Target, the BAH domain of human DNA (cytosine-5)-methyltransferase 1: HYRKYSDYIKGSNLDAPEPYRIGRIKEIFCPKKSNGRPNETDIKIRVNKFYRPENTHKSTPASYHADINLLYWSDEEAVVDFKAVQGRCTVEYGEDLPECVQVYSMGGPNRFYFLEAYNAKSKSFEDPP

Starting design, a 63-residue minibinder: MKESEALFKVGGPEIEARPGYTKEGMEAIKEFFRERLDLPEPFKVPDLPVHVIFKEEEEEEEQ

This is the structural model for those sequences.
Amino acid sequence: HYRKYSDYIKGSNLDAPEPYRIGRIKEIFCPKKSNGRPNETDIKIRVNKFYRPENTHKSTPASYHADINLLYWSDEEAVVDFKAVQGRCTVEYGEDLPECVQVYSMGGPNRFYFLEAYNAKSKSFEDPP
Amino acid sequence: MKESEALFKVGGPEIEARPGYTKEGMEAIKEFFRERLDLPEPFKVPDLPVHVIFKEEEEEEEQ
């Protein structure tokens, strides 16, 4: 899966030209249709967005060297078109993993974890919910 | 966007019917998700914490 400044995992996401975000689906919307048949292009989702280290207020050259599988939990929501969804991924709370995050992350290109939450309004890192 | 009631809510009750929607239409929406996300059958939207990778719109040129 693709990252804007790309990553340290060779072979994953290299062909994707655009940055991708990670979200957790909360709700699914689709406008009513008189014939009852929805168009895929009309579907929208509400997600909680996760932050990457480079998406936080501490976006520095060092943040670009951070673990590319690391995320921060956020209560921030967004409404996105279903067509913008590229696929599913795995996001786990790092303290719940049966293995170290390095081993977990090496299990596949779409395996992410979080250890903390990020509050963008206060620019602070918090315990996860 | 003017808020309309969500058709499906993750973590909420499974909704079999809604006014203004057909059963076939609601099943079609679930099938779009199942196919795009490669989900197993049976799939229940309210029961799965489904994490997705999505393309965020590019930022406009900075002022």

The site combines exposed strand edges with a hydrophobic patch. The binder's first strand pairs with the target backbone around I28, and its second strand runs between target segments R21 to G23 and Q86 to C89. A binder helix lays F32 and F33 on the patch, formed by target I25, I28, I43, I45 and F82.

Structures and outcomes alike come from computation, not from experiment. Each step mutates the binder and is compared with the baseline, the best design so far.

## Step 1: K9Q+T22S+V52I

K9Q+T22S+V52I is predicted to be neutral for binding. In the binder's first strand, Q9 keeps the contact with target E27 and adds a hydrogen bond, while loop position 22 remains peripheral. In the second strand, the extra methyl group of I52 reaches target V47, but binder F54 loses target V85. These changes may offset each other, and the starting design remains the baseline.

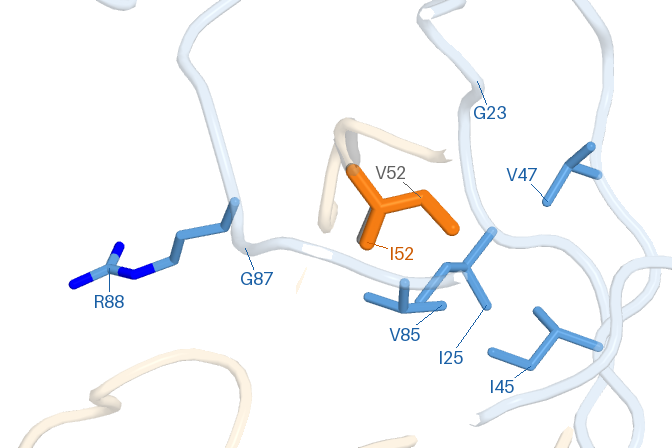
V52I beside target I25, V47 and V85, with the old side chain gray, the new one orange and target residues blue. Dashes in these pictures mark polar contacts in a single prediction; the text counts only contacts that most of the models share.

## Step 2: E3N+R36Y+D38E

Predicted binding under E3N+R36Y+D38E is impaired. In the binder's loops, N3 trades a salt bridge with target R46 for hydrogen bonds to the target K32 backbone, and E38 reaches the backbone of target H1. On the helix, Y36 bonds to target K4 but cannot keep the salt bridge with target E40. Binder F33 also loses target I43 and I45, so poorer hydrophobic packing may contribute.

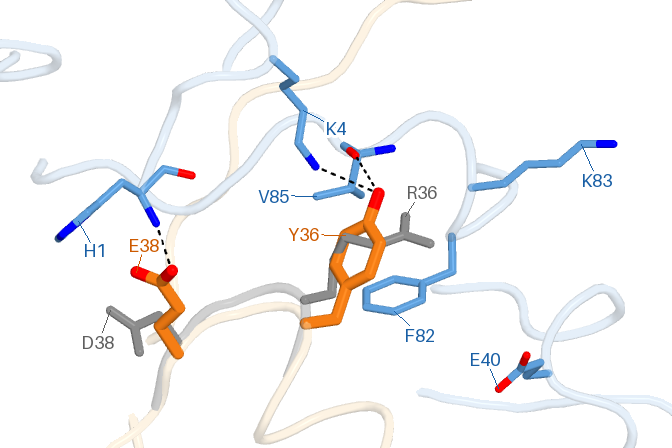
R36Y and D38E with target H1, K4, E40, F82 and V85.

## Step 3: Y21I+I29W+V52A

The expected effect of Y21I+I29W+V52A on affinity is detrimental. Binder loop residue 21 loses its hydroxyl and its hydrogen bond to the target C30 backbone. Binder A52 still touches target I25 but no longer reaches V85. On the helix, W29 adds contacts with target S34 and N39, apparently too little to compensate.

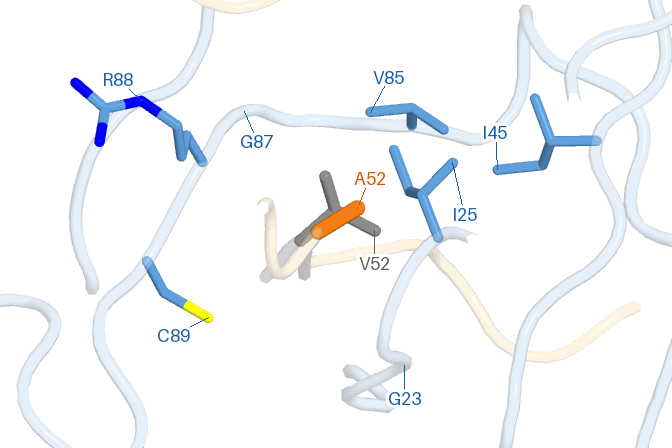
V52A among target G23, I25, I45 and V85.

## Step 4: A6Y+R36L+H51D

According to the prediction, A6Y+R36L+H51D makes the binder worse at holding the target. Binder position 6 moves from target E27 to F29, and D51 gains a salt bridge with target R24. Binder L36 has no polar group to hold target E40 or the nearby backbone. The pose shifts, and binder L7, F8 and V10 lose their backbone bonds to target I28 and K26, a plausible cost.

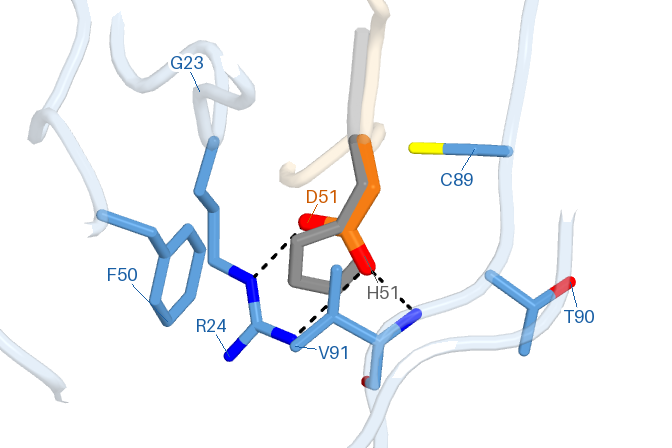
H51D with target R24, F50, C89 and V91.

## Step 5: S4K+K9Q+V52I

Once S4K+K9Q+V52I is introduced, the design is predicted to bind more weakly. Binder K4, in the first strand, gains target P31, Q9 only grazes target E27, and I52 keeps valine's partners. The set differs from step 1 in having S4K instead of T22S. Lysine may sit poorly near target K44, though the contacts do not establish this.

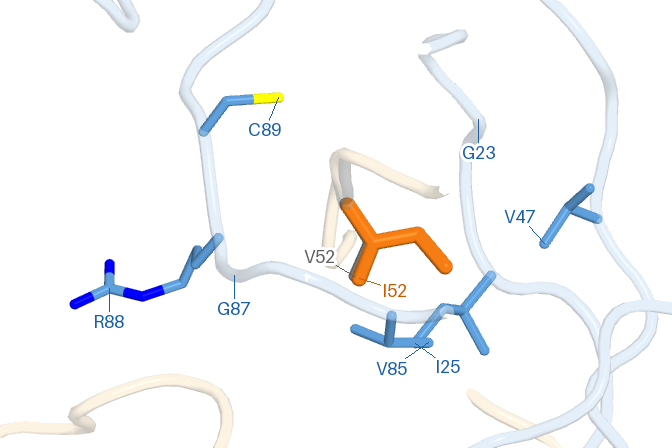
V52I with target G23, I25, V47 and V85.

## Step 6: R36Y+P49D+F54Q

If R36Y+P49D+F54Q is made, binding is expected to be far poorer. No reliable pose emerges, so only the old contacts offer clues. Binder F54 lies against target I22, V47, V80 and V85, a nonpolar surface ill suited to glutamine. Binder R36 pairs with target E40, while loop residue P49 hardly meets the target. Disturbing two anchors at once may explain the large drop.

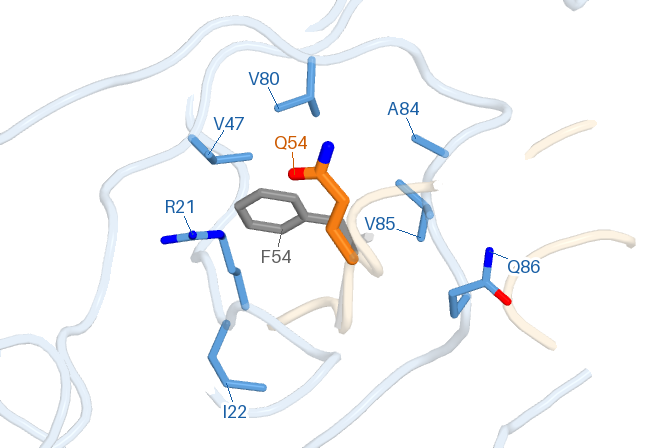
F54Q with target R21, I22, V47, V80 and V85.

## Step 7: S4W+I53S+F54I

S4W+I53S+F54I is computed to be neutral for binding. Where serine only brushes target F29, binder W4 covers target F29, C30, P31 and K44. In the second strand, the smaller S53 and I54 keep their backbone bonds but shed much of their packing, including that on target I22. A gain on one strand may balance a loss on the other, and the baseline is unchanged.

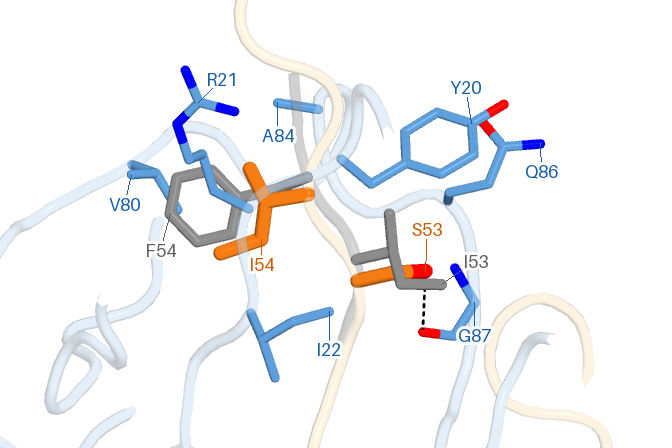
I53S and F54I with target Y20, R21, I22, A84 and G87.

## Step 8: S4Y+R36K+E56P

Modelled binding under S4Y+R36K+E56P is improved, and this design becomes the baseline. Binder Y4 spreads over target F29, C30, P31 and K44 and bonds to the target D42 backbone. Binder K36 retains arginine's contacts, while loop residue P56 gives up salt bridges with target R21 and K49 and rests on target Y20 and R21. The aromatic ring at position 4, now with I53 and F54 intact, is a plausible contributor, but it is not tested alone.

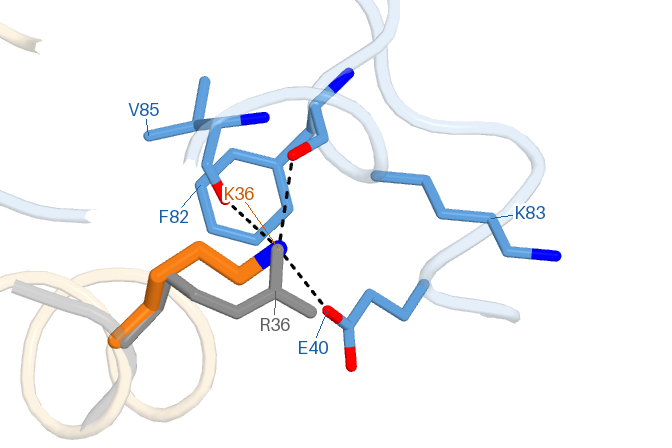
R36K with target E40, F82, K83 and V85.

## Step 9: E5Q+G20T+L39Y

The predicted effect of E5Q+G20T+L39Y on affinity is detrimental. Binder Q5 keeps its backbone bond to target C30, and Y39 leans on target R88 as leucine does. Loop position 20 switches its backbone partner from target S34 to G36, and binder Y4 loses its bond to target D42. The loop may prefer glycine's flexibility, although the contacts give no clear cause.

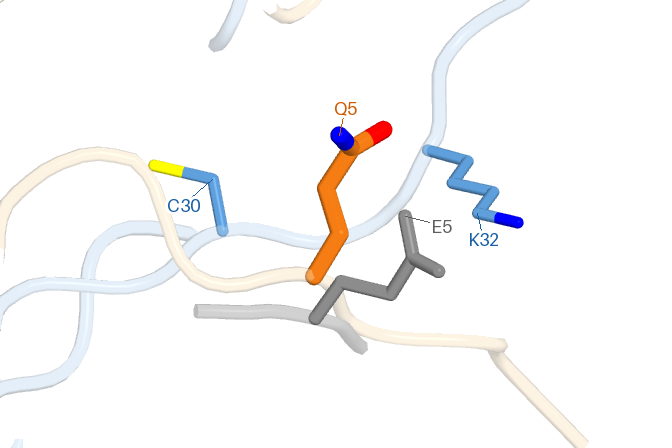
E5Q beside target C30 and K32.

## Step 10: M1L+H51N+V52I

According to the prediction, M1L+H51N+V52I makes the binder no better or worse at holding the target. The binder's N-terminal residue, loose in the baseline, settles on target F29 and V79, and binder I52 adds target V47. Binder N51 keeps its strand pairing but loses target R24 and F50. The exchange seems even, and the set is not adopted.

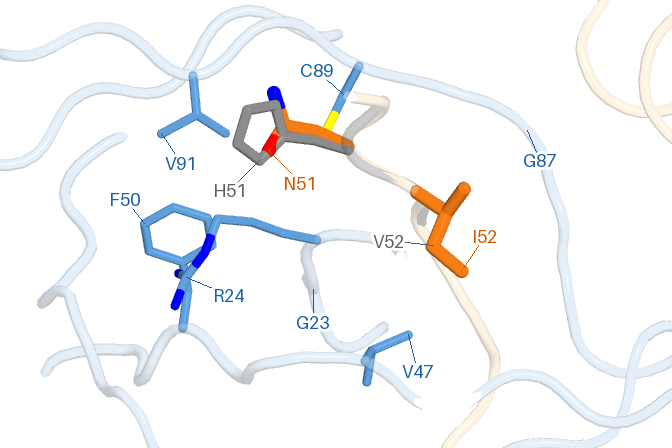
H51N and V52I with target R24, V47, F50, C89 and V91.

## Step 11: V50Q+H51N+V52I

Once V50Q+H51N+V52I is introduced, the design becomes a tighter binder in the model and takes over as the baseline. Binder N51 and I52 behave as in step 10. Loop residue Q50 keeps its backbone bond to target I25 but loses valine's packing on target I25 and R88, and binder K36 loses its salt bridge. Comparison with step 10 points to V50Q or to retaining M1, but the contacts do not explain the gain.

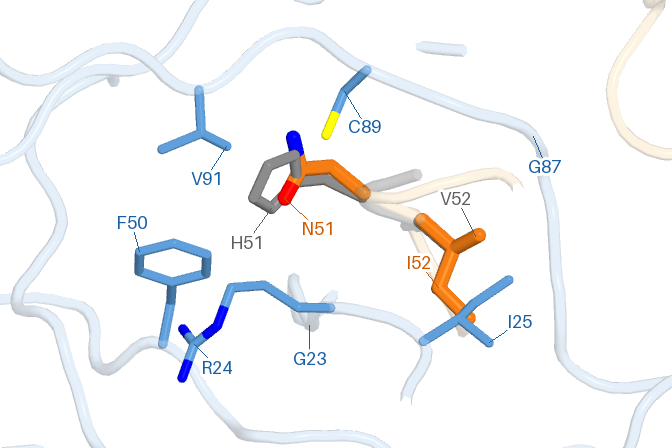
H51N and V52I with target G23, R24, I25, C89 and V91.

## Step 12: E3G+D38G+E58A

If E3G+D38G+E58A is made, binding is expected to be better, so these mutations join the baseline. Binder G3 and G38 keep their backbone bonds to target K32 and R88, although the salt bridge to K32 goes. Position 58, in the binder's second helix, has no lasting contact before or after. Binder M1 now lies on target F29, K44 and V79. Freer loops or reduced negative charge may help, but these effects cannot be separated.

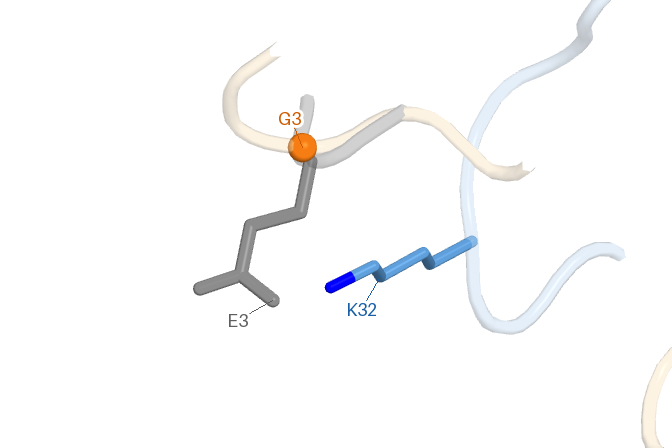
E3G beside target K32.

## Step 13: A6L+F8Y+K9R

A6L+F8Y+K9R is predicted to be unfavorable for binding. Along the binder's first strand, L6 adds target E27, Y8 adds target I25, and R9 forms a salt bridge with target E27. However, binder L7 and Y21 both lose target C30. Larger side chains may displace their neighbors, so added contacts need not mean a better fit.

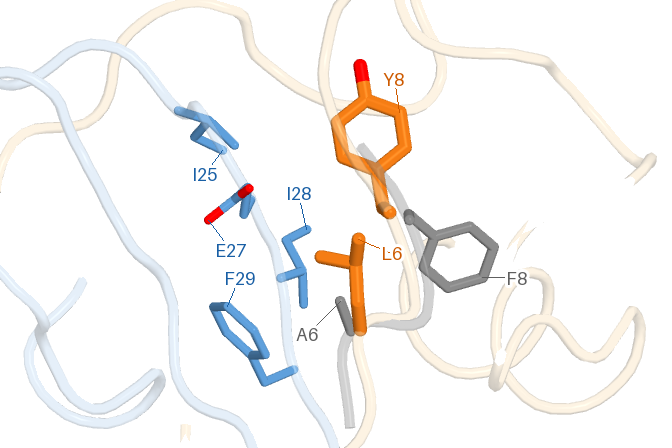
A6L and F8Y with target I25, E27, I28 and F29.

## Step 14: A6L+F8Y+G25D

Computed binding under A6L+F8Y+G25D is impaired. Binder L6 again spans target E27 and F29, Y8 keeps phenylalanine's contacts, and helix residue D25 meets target P38 more fully than glycine does. Binder Y21 loses that proline. With step 13, this casts suspicion on A6L or F8Y, perhaps because a hydroxyl is costly beside nonpolar target I28.

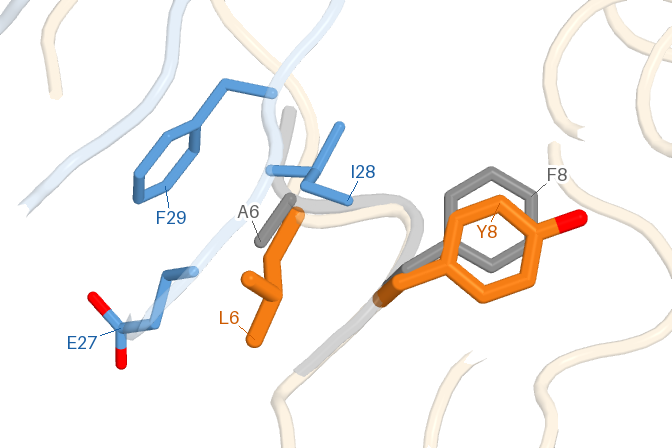
A6L and F8Y with target E27, I28 and F29.

## Step 15: Y4L+T22L+F43V

The expected effect of Y4L+T22L+F43V on affinity is strongly detrimental. The binder cannot be placed with confidence, so its new contacts are unknown. In the baseline, binder Y4 covers target F29 to P31, loop residue F43 rests on target I28, and binder T22 is peripheral. Removing two aromatic rings together is a reasonable explanation.

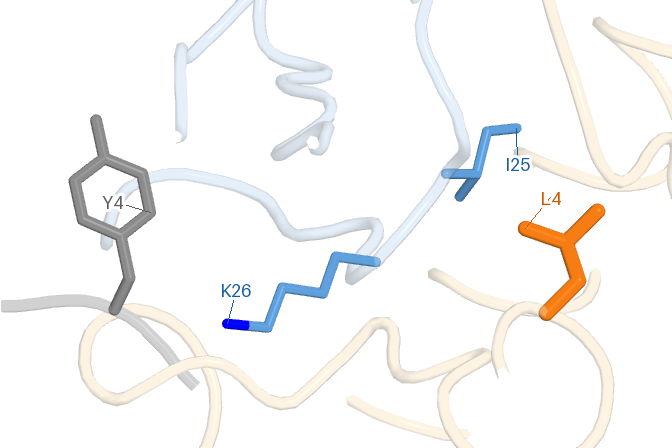
Y4L, with the old binder laid onto the new pose, near target I25 and K26.

## The resulting design

The best design comes from step 12 and is predicted to bind far better than the start, with a confidently modelled interface. It carries E3G+S4Y+R36K+D38G+V50Q+H51N+V52I+E56P+E58A.

Final sequence: MKGYEALFKVGGPEIEARPGYTKEGMEAIKEFFREKLGLPEPFKVPDLPQNIIFKPEAEEEEQ

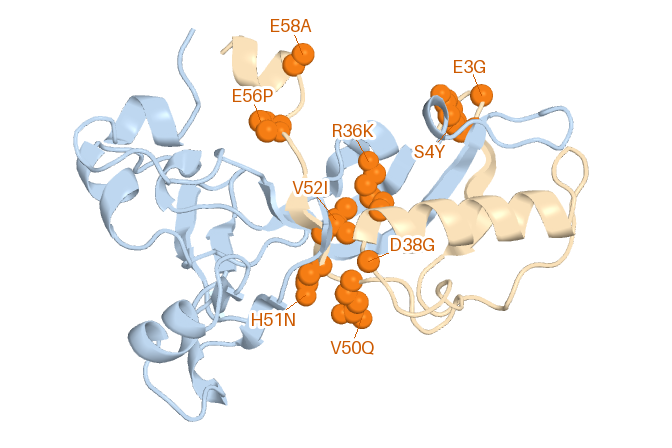
The final complex, with the target pale blue, the binder pale orange and side chains that differ from the start as orange spheres.

## What this target wants

The predictions favor a binder that pairs with the target backbone along two stretches: binder residues 3 to 10 against target K26 to K32, and binder residues 50 to 55 between target R21 to I25 and A84 to C89. Binder F32 and F33 cover the hydrophobic patch, though neither is varied.

Because mutations come in groups, side-chain preferences are inferences. The favored binders have an aromatic residue at 4 over target F29 and P31, tyrosine at 21, a long positive side chain at 36 near target F82, and sizable hydrophobic residues at 52 to 54. Where backbone bonds persist, glycine is accepted at binder positions 3 and 38, and neutral amides at 50 and 51.

The predictions disfavor sets that put tyrosine or leucine at binder position 36, shrink 52 to alanine, or combine A6L with F8Y. The sets most worth avoiding include a polar replacement for binder F54 or remove the rings of binder Y4 and F43 together.